Reshaping a nanobody against a viral eIF4E

Our target is eukaryotic translation initiation factor 4E from Virus NIOZ-UU159: MSSHNYINDVWSLYFHDPYDMNWDAGSYKFITTISSVEDYVNIFKAFEDLWQRGMFFIMREHIMPRWEDENNINGGCLSFKVNKPDCSDKLFEITSMILGETMGTTDVISMNINGLSISPKKNYHIIRIWLKNNDKANKNLYNLRVHPYSVIMYKSHNE

Our starting binder is a 124-residue nanobody: EVQLVESGGGVVQPGGSLRLSCAASGFTGRILATYWYRQAAGIERELIASINILGKTNYVDSVKGRFTISRDNSENTMYLQMNSLRAEDTGLYYCAALQLNTDKESPSFFSEYWGQGTLVTVSS

The predicted pose of the binder on its target:
Amino acid sequence: MSSHNYINDVWSLYFHDPYDMNWDAGSYKFITTISSVEDYVNIFKAFEDLWQRGMFFIMREHIMPRWEDENNINGGCLSFKVNKPDCSDKLFEITSMILGETMGTTDVISMNINGLSISPKKNYHIIRIWLKNNDKANKNLYNLRVHPYSVIMYKSHNE
Amino acid sequence: EVQLVESGGGVVQPGGSLRLSCAASGFTGRILATYWYRQAAGIERELIASINILGKTNYVDSVKGRFTISRDNSENTMYLQMNSLRAEDTGLYYCAALQLNTDKESPSFFSEYWGQGTLVTVSS
Repeated sequence: MSSHNYINDVWSLYFHDPYDMNWDAGSYKFITTISSVEDYVNIFKAFEDLWQRGMFFIMREHIMPRWEDENNINGGCLSFKVNKPDCSDKLFEITSMILGETMGTTDVISMNINGLSISPKKNYHIIRIWLKNNDKANKNLYNLRVHPYSVIMYKSHNE
Repeated sequence: EVQLVESGGGVVQPGGSLRLSCAASGFTGRILATYWYRQAAGIERELIASINILGKTNYVDSVKGRFTISRDNSENTMYLQMNSLRAEDTGLYYCAALQLNTDKESPSFFSEYWGQGTLVTVSS
């Protein structure tokens, strides 16, 4: 007898082509929802060779990966660089903590996370953590483990 | 050349059923997801159902429990079983597919392909 190990929320996976200069709502392509540990592990395996090839967004189901969304407009993103060889492992680690609601130092801080994204650059990737409110943007509120020389930046959507 | 061809549309009474088909050919790479969209008059095209590369299905709330997306892997055909049809289900139904481009000369990593649509009319 098998069962699903449901996670606390439902998340939506979107793709945006990094060469598409159009950023309207229709340019974000819905791929799937993620509602269980099994969903997460299976999609991560199926996309293992793809995470580096485009912009991917994992957002709480009702939140579009756009700053204009009502849930995003008063917040911003914590961001940091990840070297190309480390990308898949770091993405898996960060996503596991976000979907598991353990990225925040408290439950309230975890619930301030709207989603995450990964974007390819020439020699590295940028992981962004999308936050609902700017007043909870202090990086010390989050259980982020990055290399000591990595810079974690915060940028409000409205600045 | 990728082609998607919908069929199975028609006129049906409220509470009735229809089964739409989407026959696909010409894919040259991995298909990450396939979709059914609908477009009512005066309204933007709406995603209503999807099935991804892993076989997981997703539906919008307005069709959940009434519509079922499926695919026949051996025939490259996707289906939408529509039950308990309502007047608001009237519209043009499109199938679509998202393919991973493997050609290094392509300007995009993915291409989206669309069918021409099949008309569904639910009228008393």

The site has a strand running from target Lys29 to Ile34, a helical stretch from Asp39 to Leu50, and a patch around Phe15 bordered by loop residues Asp17, Pro18, Tyr19 and Arg53. Numbering is sequential along each chain, with no antibody scheme. Every structure and change in binding here is a prediction, and none has been measured.

Design 1. We begin with N52L, and predicted affinity falls. Asn52 in CDR2 rests against target Thr32 and hydrogen-bonds to it. Leucine is similar in size but cannot make that bond. That is a plausible cause, though the variant cannot be placed reliably on the target.

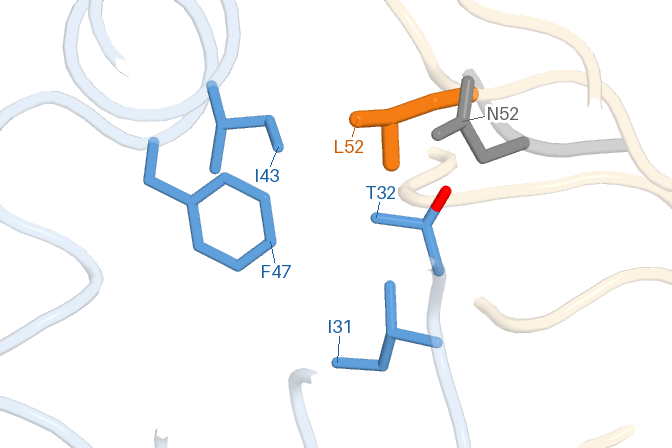
N52L near target Thr32 and Ile43, with the old side chain gray, the new one orange and target residues blue. The close-ups each come from a single predicted structure, whose polar contacts are dashed; the text follows the consensus of the predictions, so the two can differ.

Design 2. R30Y+I53M+K56Y+N58Q is predicted to diminish binding. The tyrosines remove the charges that pair binder Arg30 with target Asp49, and binder Lys56 with target Asp39. With several edits and an uncertain pose, we cannot single one out.

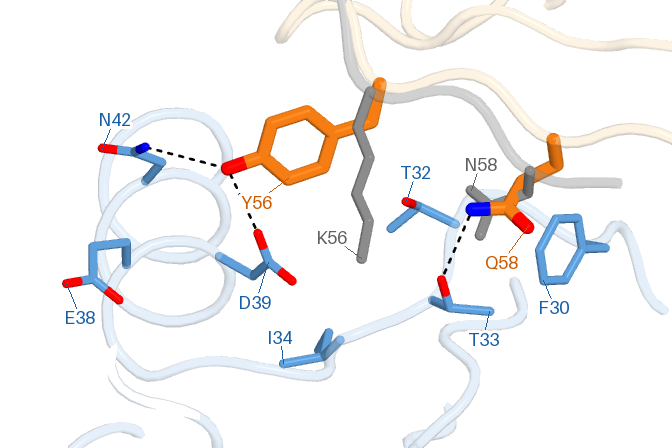
K56Y+N58Q near target Phe30, Thr33 and Asp39.

Design 3. With K56H alone, predicted affinity falls. Besides its salt bridge, this CDR2 lysine hydrogen-bonds to the backbone and side chain of target Thr33. Histidine is shorter and mostly neutral, so it probably substitutes poorly, although its placement is unresolved.

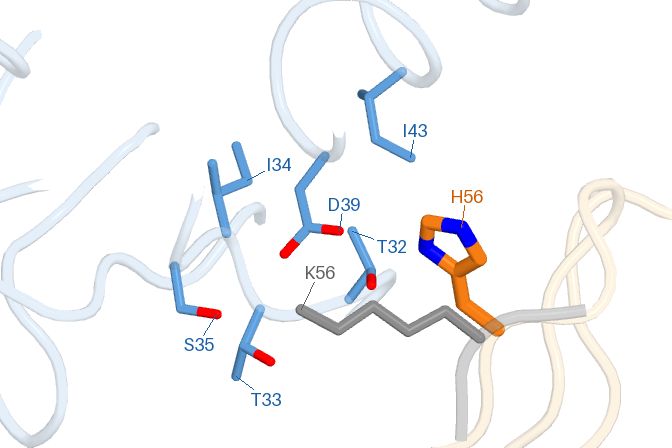
K56H near target Thr33 and Asp39.

Design 4. Next comes Y35F+E112D, and predicted affinity drops. Tyr35 in CDR1 gives up the hydroxyl that bonds to the backbone of target Phe30, while Glu112 in CDR3 has less reach toward target Lys29. Either could matter, but no dependable pose emerges.

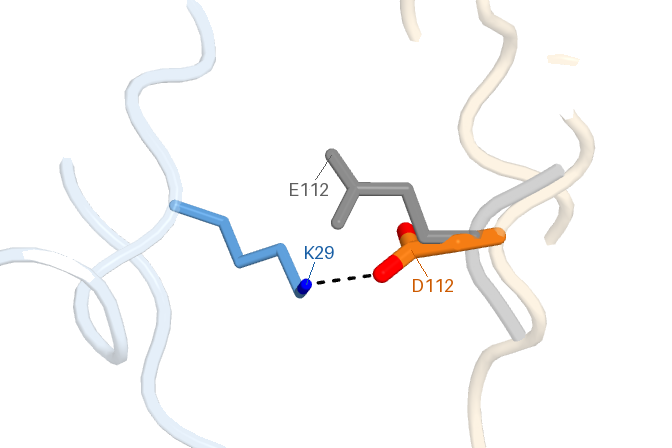
E112D beside target Lys29.

Design 5. R30M is predicted to weaken binding. Arg30 in CDR1 both pairs with target Asp49 and bonds to the backbone of target Ala46. Methionine is long and flexible but offers neither interaction, which may explain the loss. Where it sits is unclear.

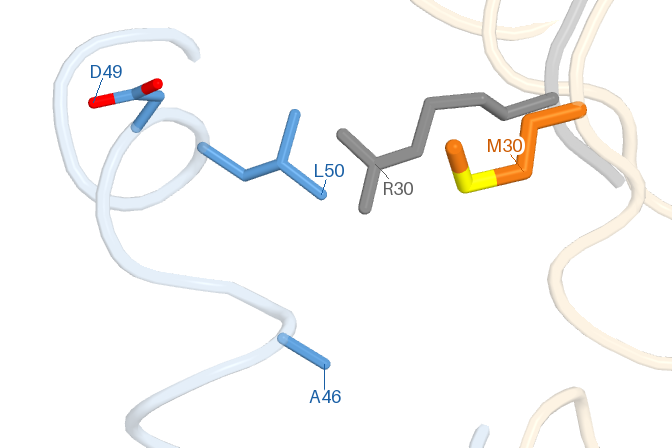
R30M near target Ala46, Asp49 and Leu50.

Design 6. At the same position, R30W lowers predicted affinity. The pose is again uncertain, but a large aromatic ring seems no replacement for arginine beside the target's helix.

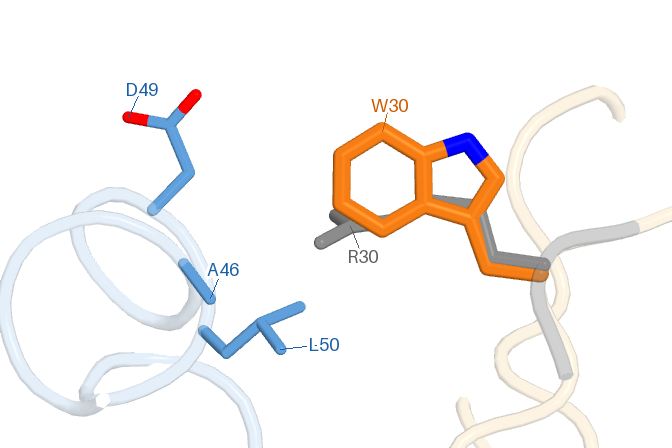
R30W near target Ala46, Asp49 and Leu50.

Design 7. For R30W+S50T+L98I+S108I, predicted affinity falls. Binder Ser50 and Leu98 only graze the target's strand, while Ser108 makes a hydrogen bond to target Asp17 that isoleucine's side chain cannot. Lacking a trustworthy pose, we can say only that these additions do not rescue R30W.

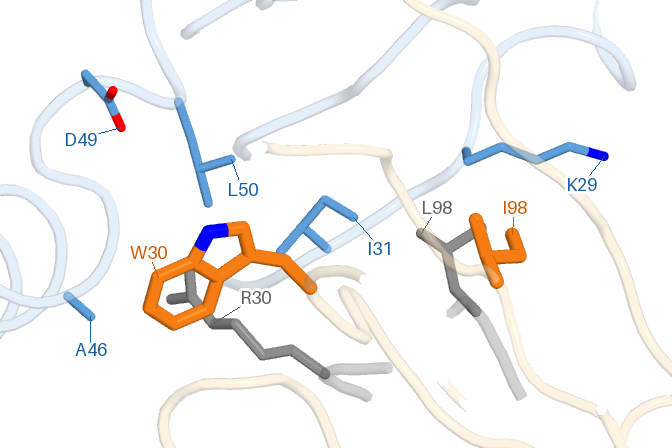
R30W+L98I with target Lys29, Ile31 and Asp49.

Design 8. N52Q+K56Q+N58T+E112D is predicted to diminish binding. All these side chains stay polar, but their reach toward target Thr32, Thr33 and Lys29 changes, and the charge facing target Asp39 goes. Polarity alone is apparently not enough, though the new contacts are unknown.

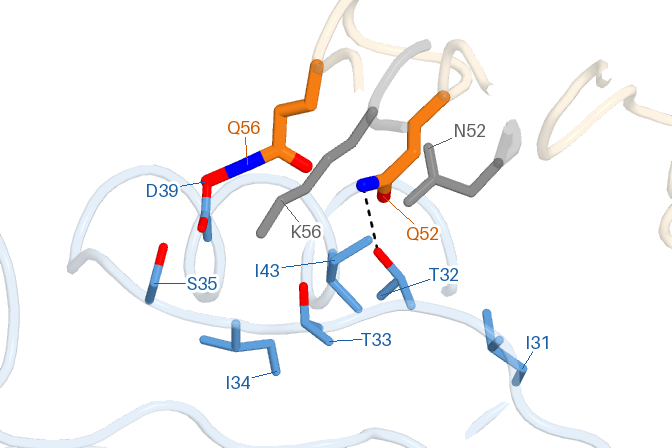
N52Q+K56Q near target Thr32, Thr33 and Asp39.

Design 9. With K56H+N58L, predicted affinity falls sharply. Asn58 in CDR2 lies against target Phe30 and hydrogen-bonds to target Thr33. The drop exceeds that for K56H alone, suggesting that leucine adds a cost by removing another polar partner for Thr33. The variant's own pose is unreliable.

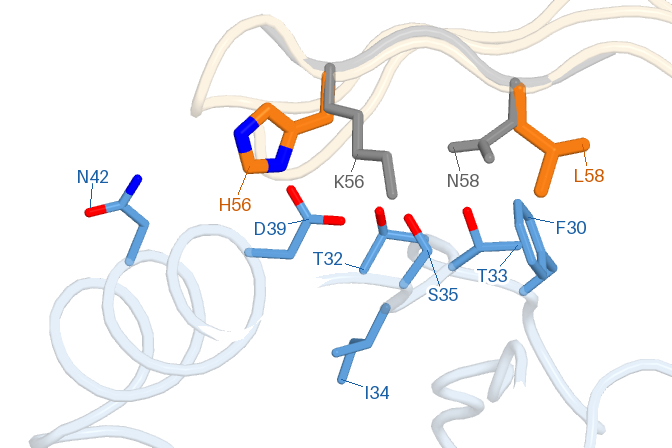
K56H+N58L laid onto the earlier design's pose, near target Phe30, Thr33 and Asp39.

Design 10. Y35L+S50Q+K56R+S108T reduces predicted affinity. The binder keeps a positive charge at 56 and a hydroxyl at 108, but loses the tyrosine that bonds to target Phe30. No clear binding mode helps us separate these effects.

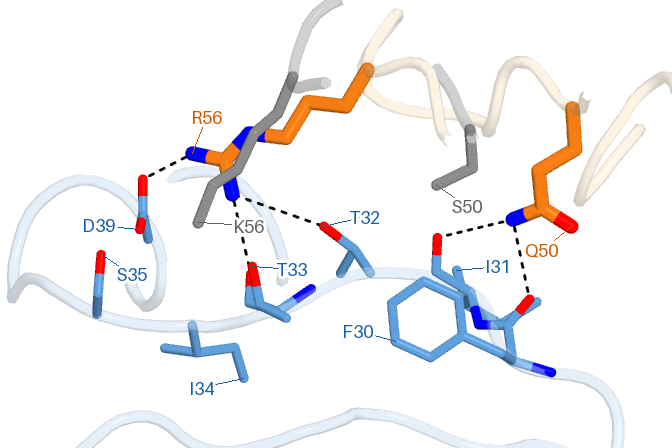
S50Q+K56R near target Phe30, Thr33 and Asp39.

Design 11. Now take R30K+S108Y, for which predicted affinity falls. Lysine keeps arginine's charge with fewer hydrogen-bonding options, and tyrosine puts a bulky ring where serine met target Asp17. Both are possible costs, but the geometry remains unsettled.

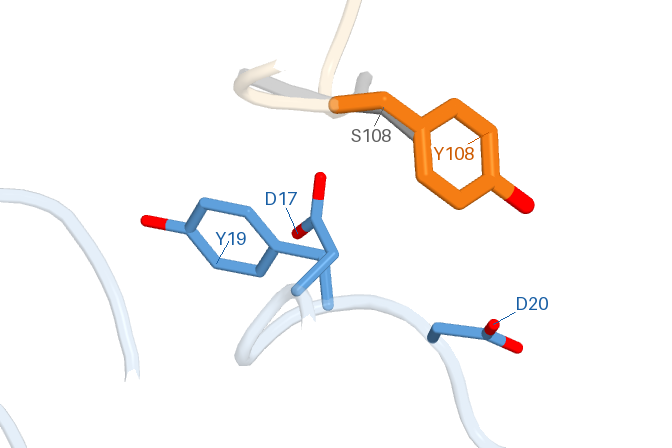
S108Y near target Asp17, Tyr19 and Asp20.

Design 12. N52Q+I53F is predicted to diminish binding. Both CDR2 side chains grow, one at target Thr32 and the other where isoleucine just brushes target Phe47. Crowding is conceivable, but there is no firm pose to show it. The starting nanobody is still the running best.

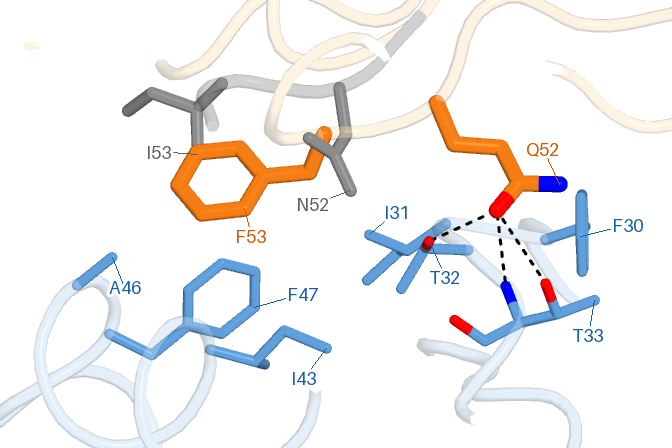
N52Q+I53F near target Thr32, Ile43 and Phe47.

Design 13. With L54F+F109P, predicted affinity rises sharply. Phe54 in CDR2 keeps leucine's contacts with target Asn42 and Ala46, though not Ile43. Pro109 in CDR3 stays against target Arg53 and trades Pro18 for Phe15. Elsewhere, binder Tyr35 engages the strand more fully, while Arg30 and Lys56 lose their hydrogen bonds to target Ala46 and Thr33. Proline may steady the loop, and phenylalanine may cover the helix better, but neither is tested alone. This becomes the running best.

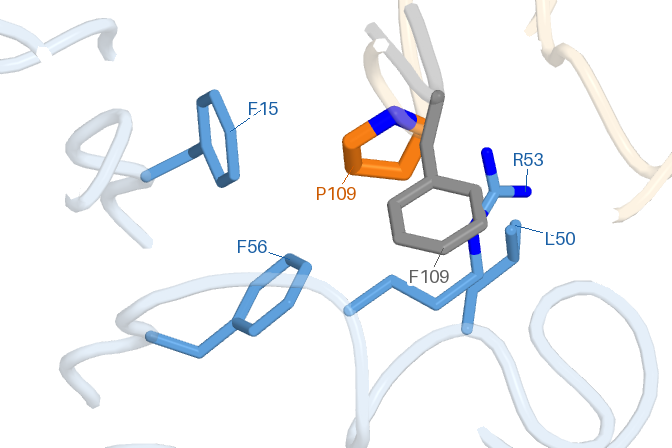
F109P near target Phe15 and Arg53, with the old binder laid onto the new pose.

Design 14. K56S+N58Y+S108D+F110L is predicted to diminish binding greatly. Binder Ser56 offers target Asp39 a hydrogen bond in place of a salt bridge. Binder Asp108 pairs with target Lys29 but sits near the like charge of Asp17. Binder Leu110 loses phenylalanine's contacts with target Phe47 and Phe56, while binder Tyr58 shifts the hydrogen bond from target Thr33 to Glu61. Poorer charge matching may outweigh the new contacts, and we keep design 13.

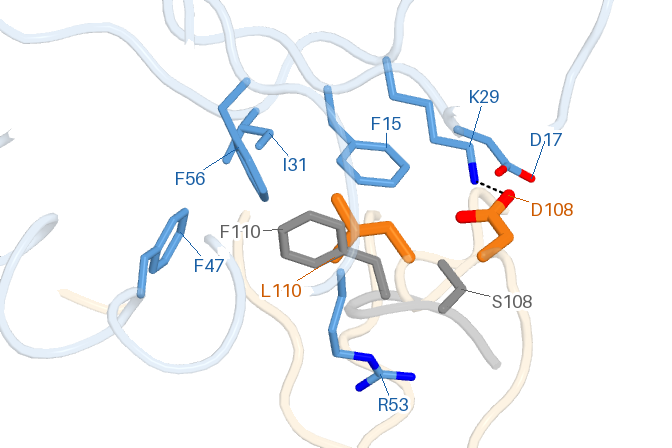
S108D+F110L near target Phe15, Asp17, Lys29 and Phe47.

Design 15. A33V is predicted to boost binding. This CDR1 position only skims target Ile31, before and after. Binder Lys56 gains contact with target Thr33, while binder Tyr35 and Leu98 lose interactions with target Ile31. The contacts do not explain the gain, but Val33 joins the running best.

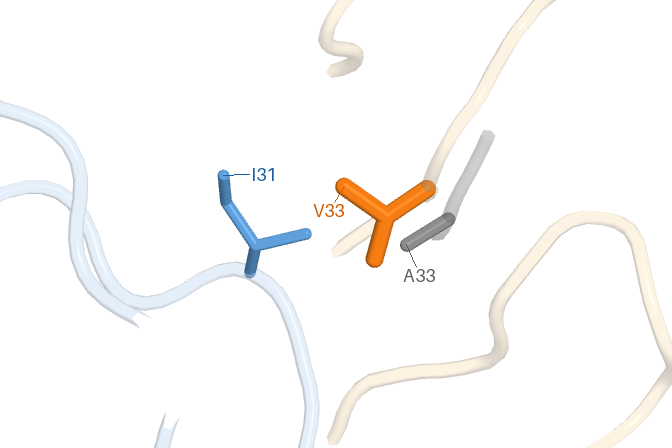
A33V beside target Ile31.

Design 16. For L32Y+T57P+K104P+F110L, predicted affinity rises. Binder Tyr32 leaves target Ile31, keeps Phe47, reaches Leu50 and hydrogen-bonds to the backbone of Ala46. A ring with a polar tip plausibly suits this oily stretch of helix. Binder Leu110 keeps target Phe15 and exchanges Ile31, Phe47 and Phe56 for Leu50. Neither new proline makes lasting contact, and binder Lys104's salt bridge to target Asp49 disappears. Notice that F110L also appears in design 14, so its own effect is unknown. All four edits carry forward.

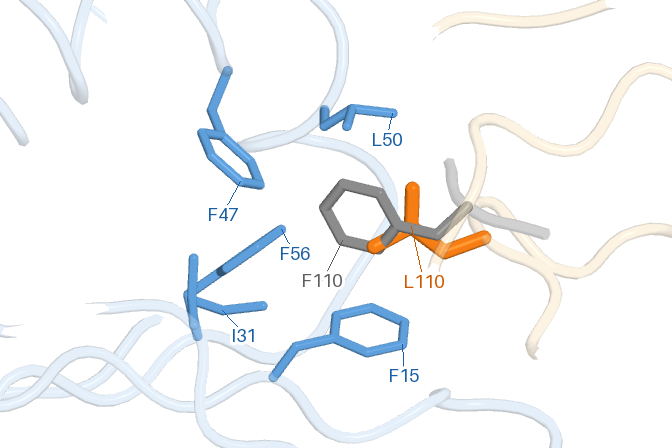
F110L among target Phe15, Ile31, Phe47, Leu50 and Phe56.

Design 17. Y35E+N52S sends predicted affinity steeply down. Binder Ser52 preserves the interactions with target Thr32, but binder Glu35 hardly reaches target Phe30 and loses the backbone hydrogen bond. Binder Leu47 and Ser108 also let go of target Phe30 and Asp17, despite gains elsewhere in CDR3. Losing the tyrosine looks the likelier cause, though it is not isolated. The running best is unchanged.

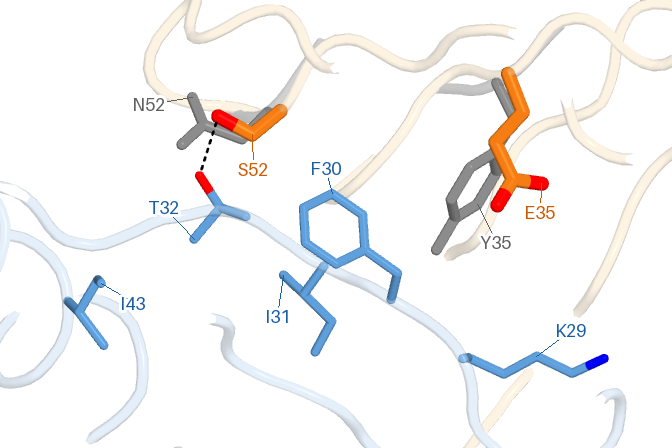
Y35E+N52S near target Phe30, Ile31 and Thr32.

Design 18. With S50V+S108R+P109D+E112Y, predicted affinity falls a long way. Binder Val50 gains contact with target Phe30, and binder Arg108 forms a salt bridge with target Asp17. However, binder Asp109 loses proline's contacts with target Phe15 and Pro18, and binder Tyr112 cannot pair its way to a salt bridge with target Lys29. Those losses may outweigh the gains.

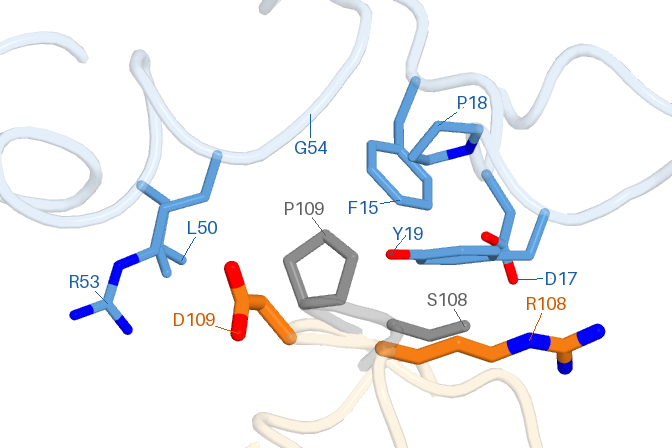
S108R+P109D near target Phe15, Asp17, Pro18 and Arg53.

The overall best is design 16, which carries L32Y+A33V+L54F+T57P+K104P+F109P+F110L. Its predicted affinity is far above the start, and its interface is modelled with confidence.

Here is its sequence: EVQLVESGGGVVQPGGSLRLSCAASGFTGRIYVTYWYRQAAGIERELIASINIFGKPNYVDSVKGRFTISRDNSENTMYLQMNSLRAEDTGLYYCAALQLNTDPESPSPLSEYWGQGTLVTVSS

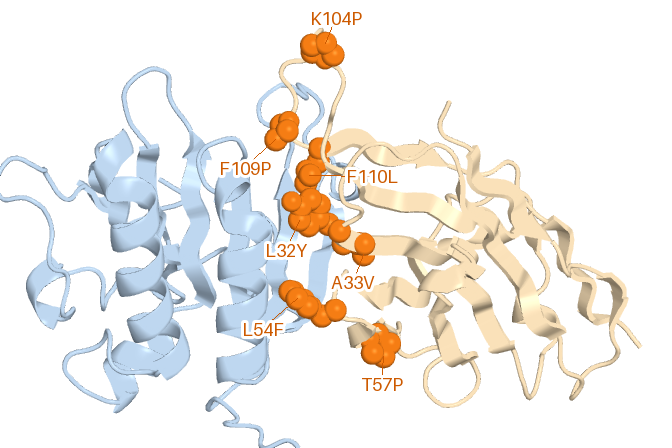
The whole final complex, with the target pale blue, the binder pale orange and side chains that differ from the start as orange spheres.

So what does this target want? Along its strand and at Asp39, the predictions favor well-matched polar partners: binder Tyr35 for the Phe30 backbone, Asn52 for Thr32, Lys56 for Thr33 and Asp39, and Glu112 for Lys29. Binder Asn58 and framework Leu47 lie against target Phe30.

On the target's helix, they favor binder Arg30 alongside aromatic Tyr32 and Phe54, with a small hydrophobic Val33 over nearby target Ile31. Around target Phe15, they favor the binder's nonpolar Pro109 and Leu110, with a small, neutral Ser108 facing target Asp17. Of the retained edits, only A33V is supported on its own.

The predictions argue against hydrophobic replacements at binder positions 30, 52 and 58, and against giving up Lys56. More tentatively, since these edits come in groups, they disfavor acidic side chains at 35, 108 and 109.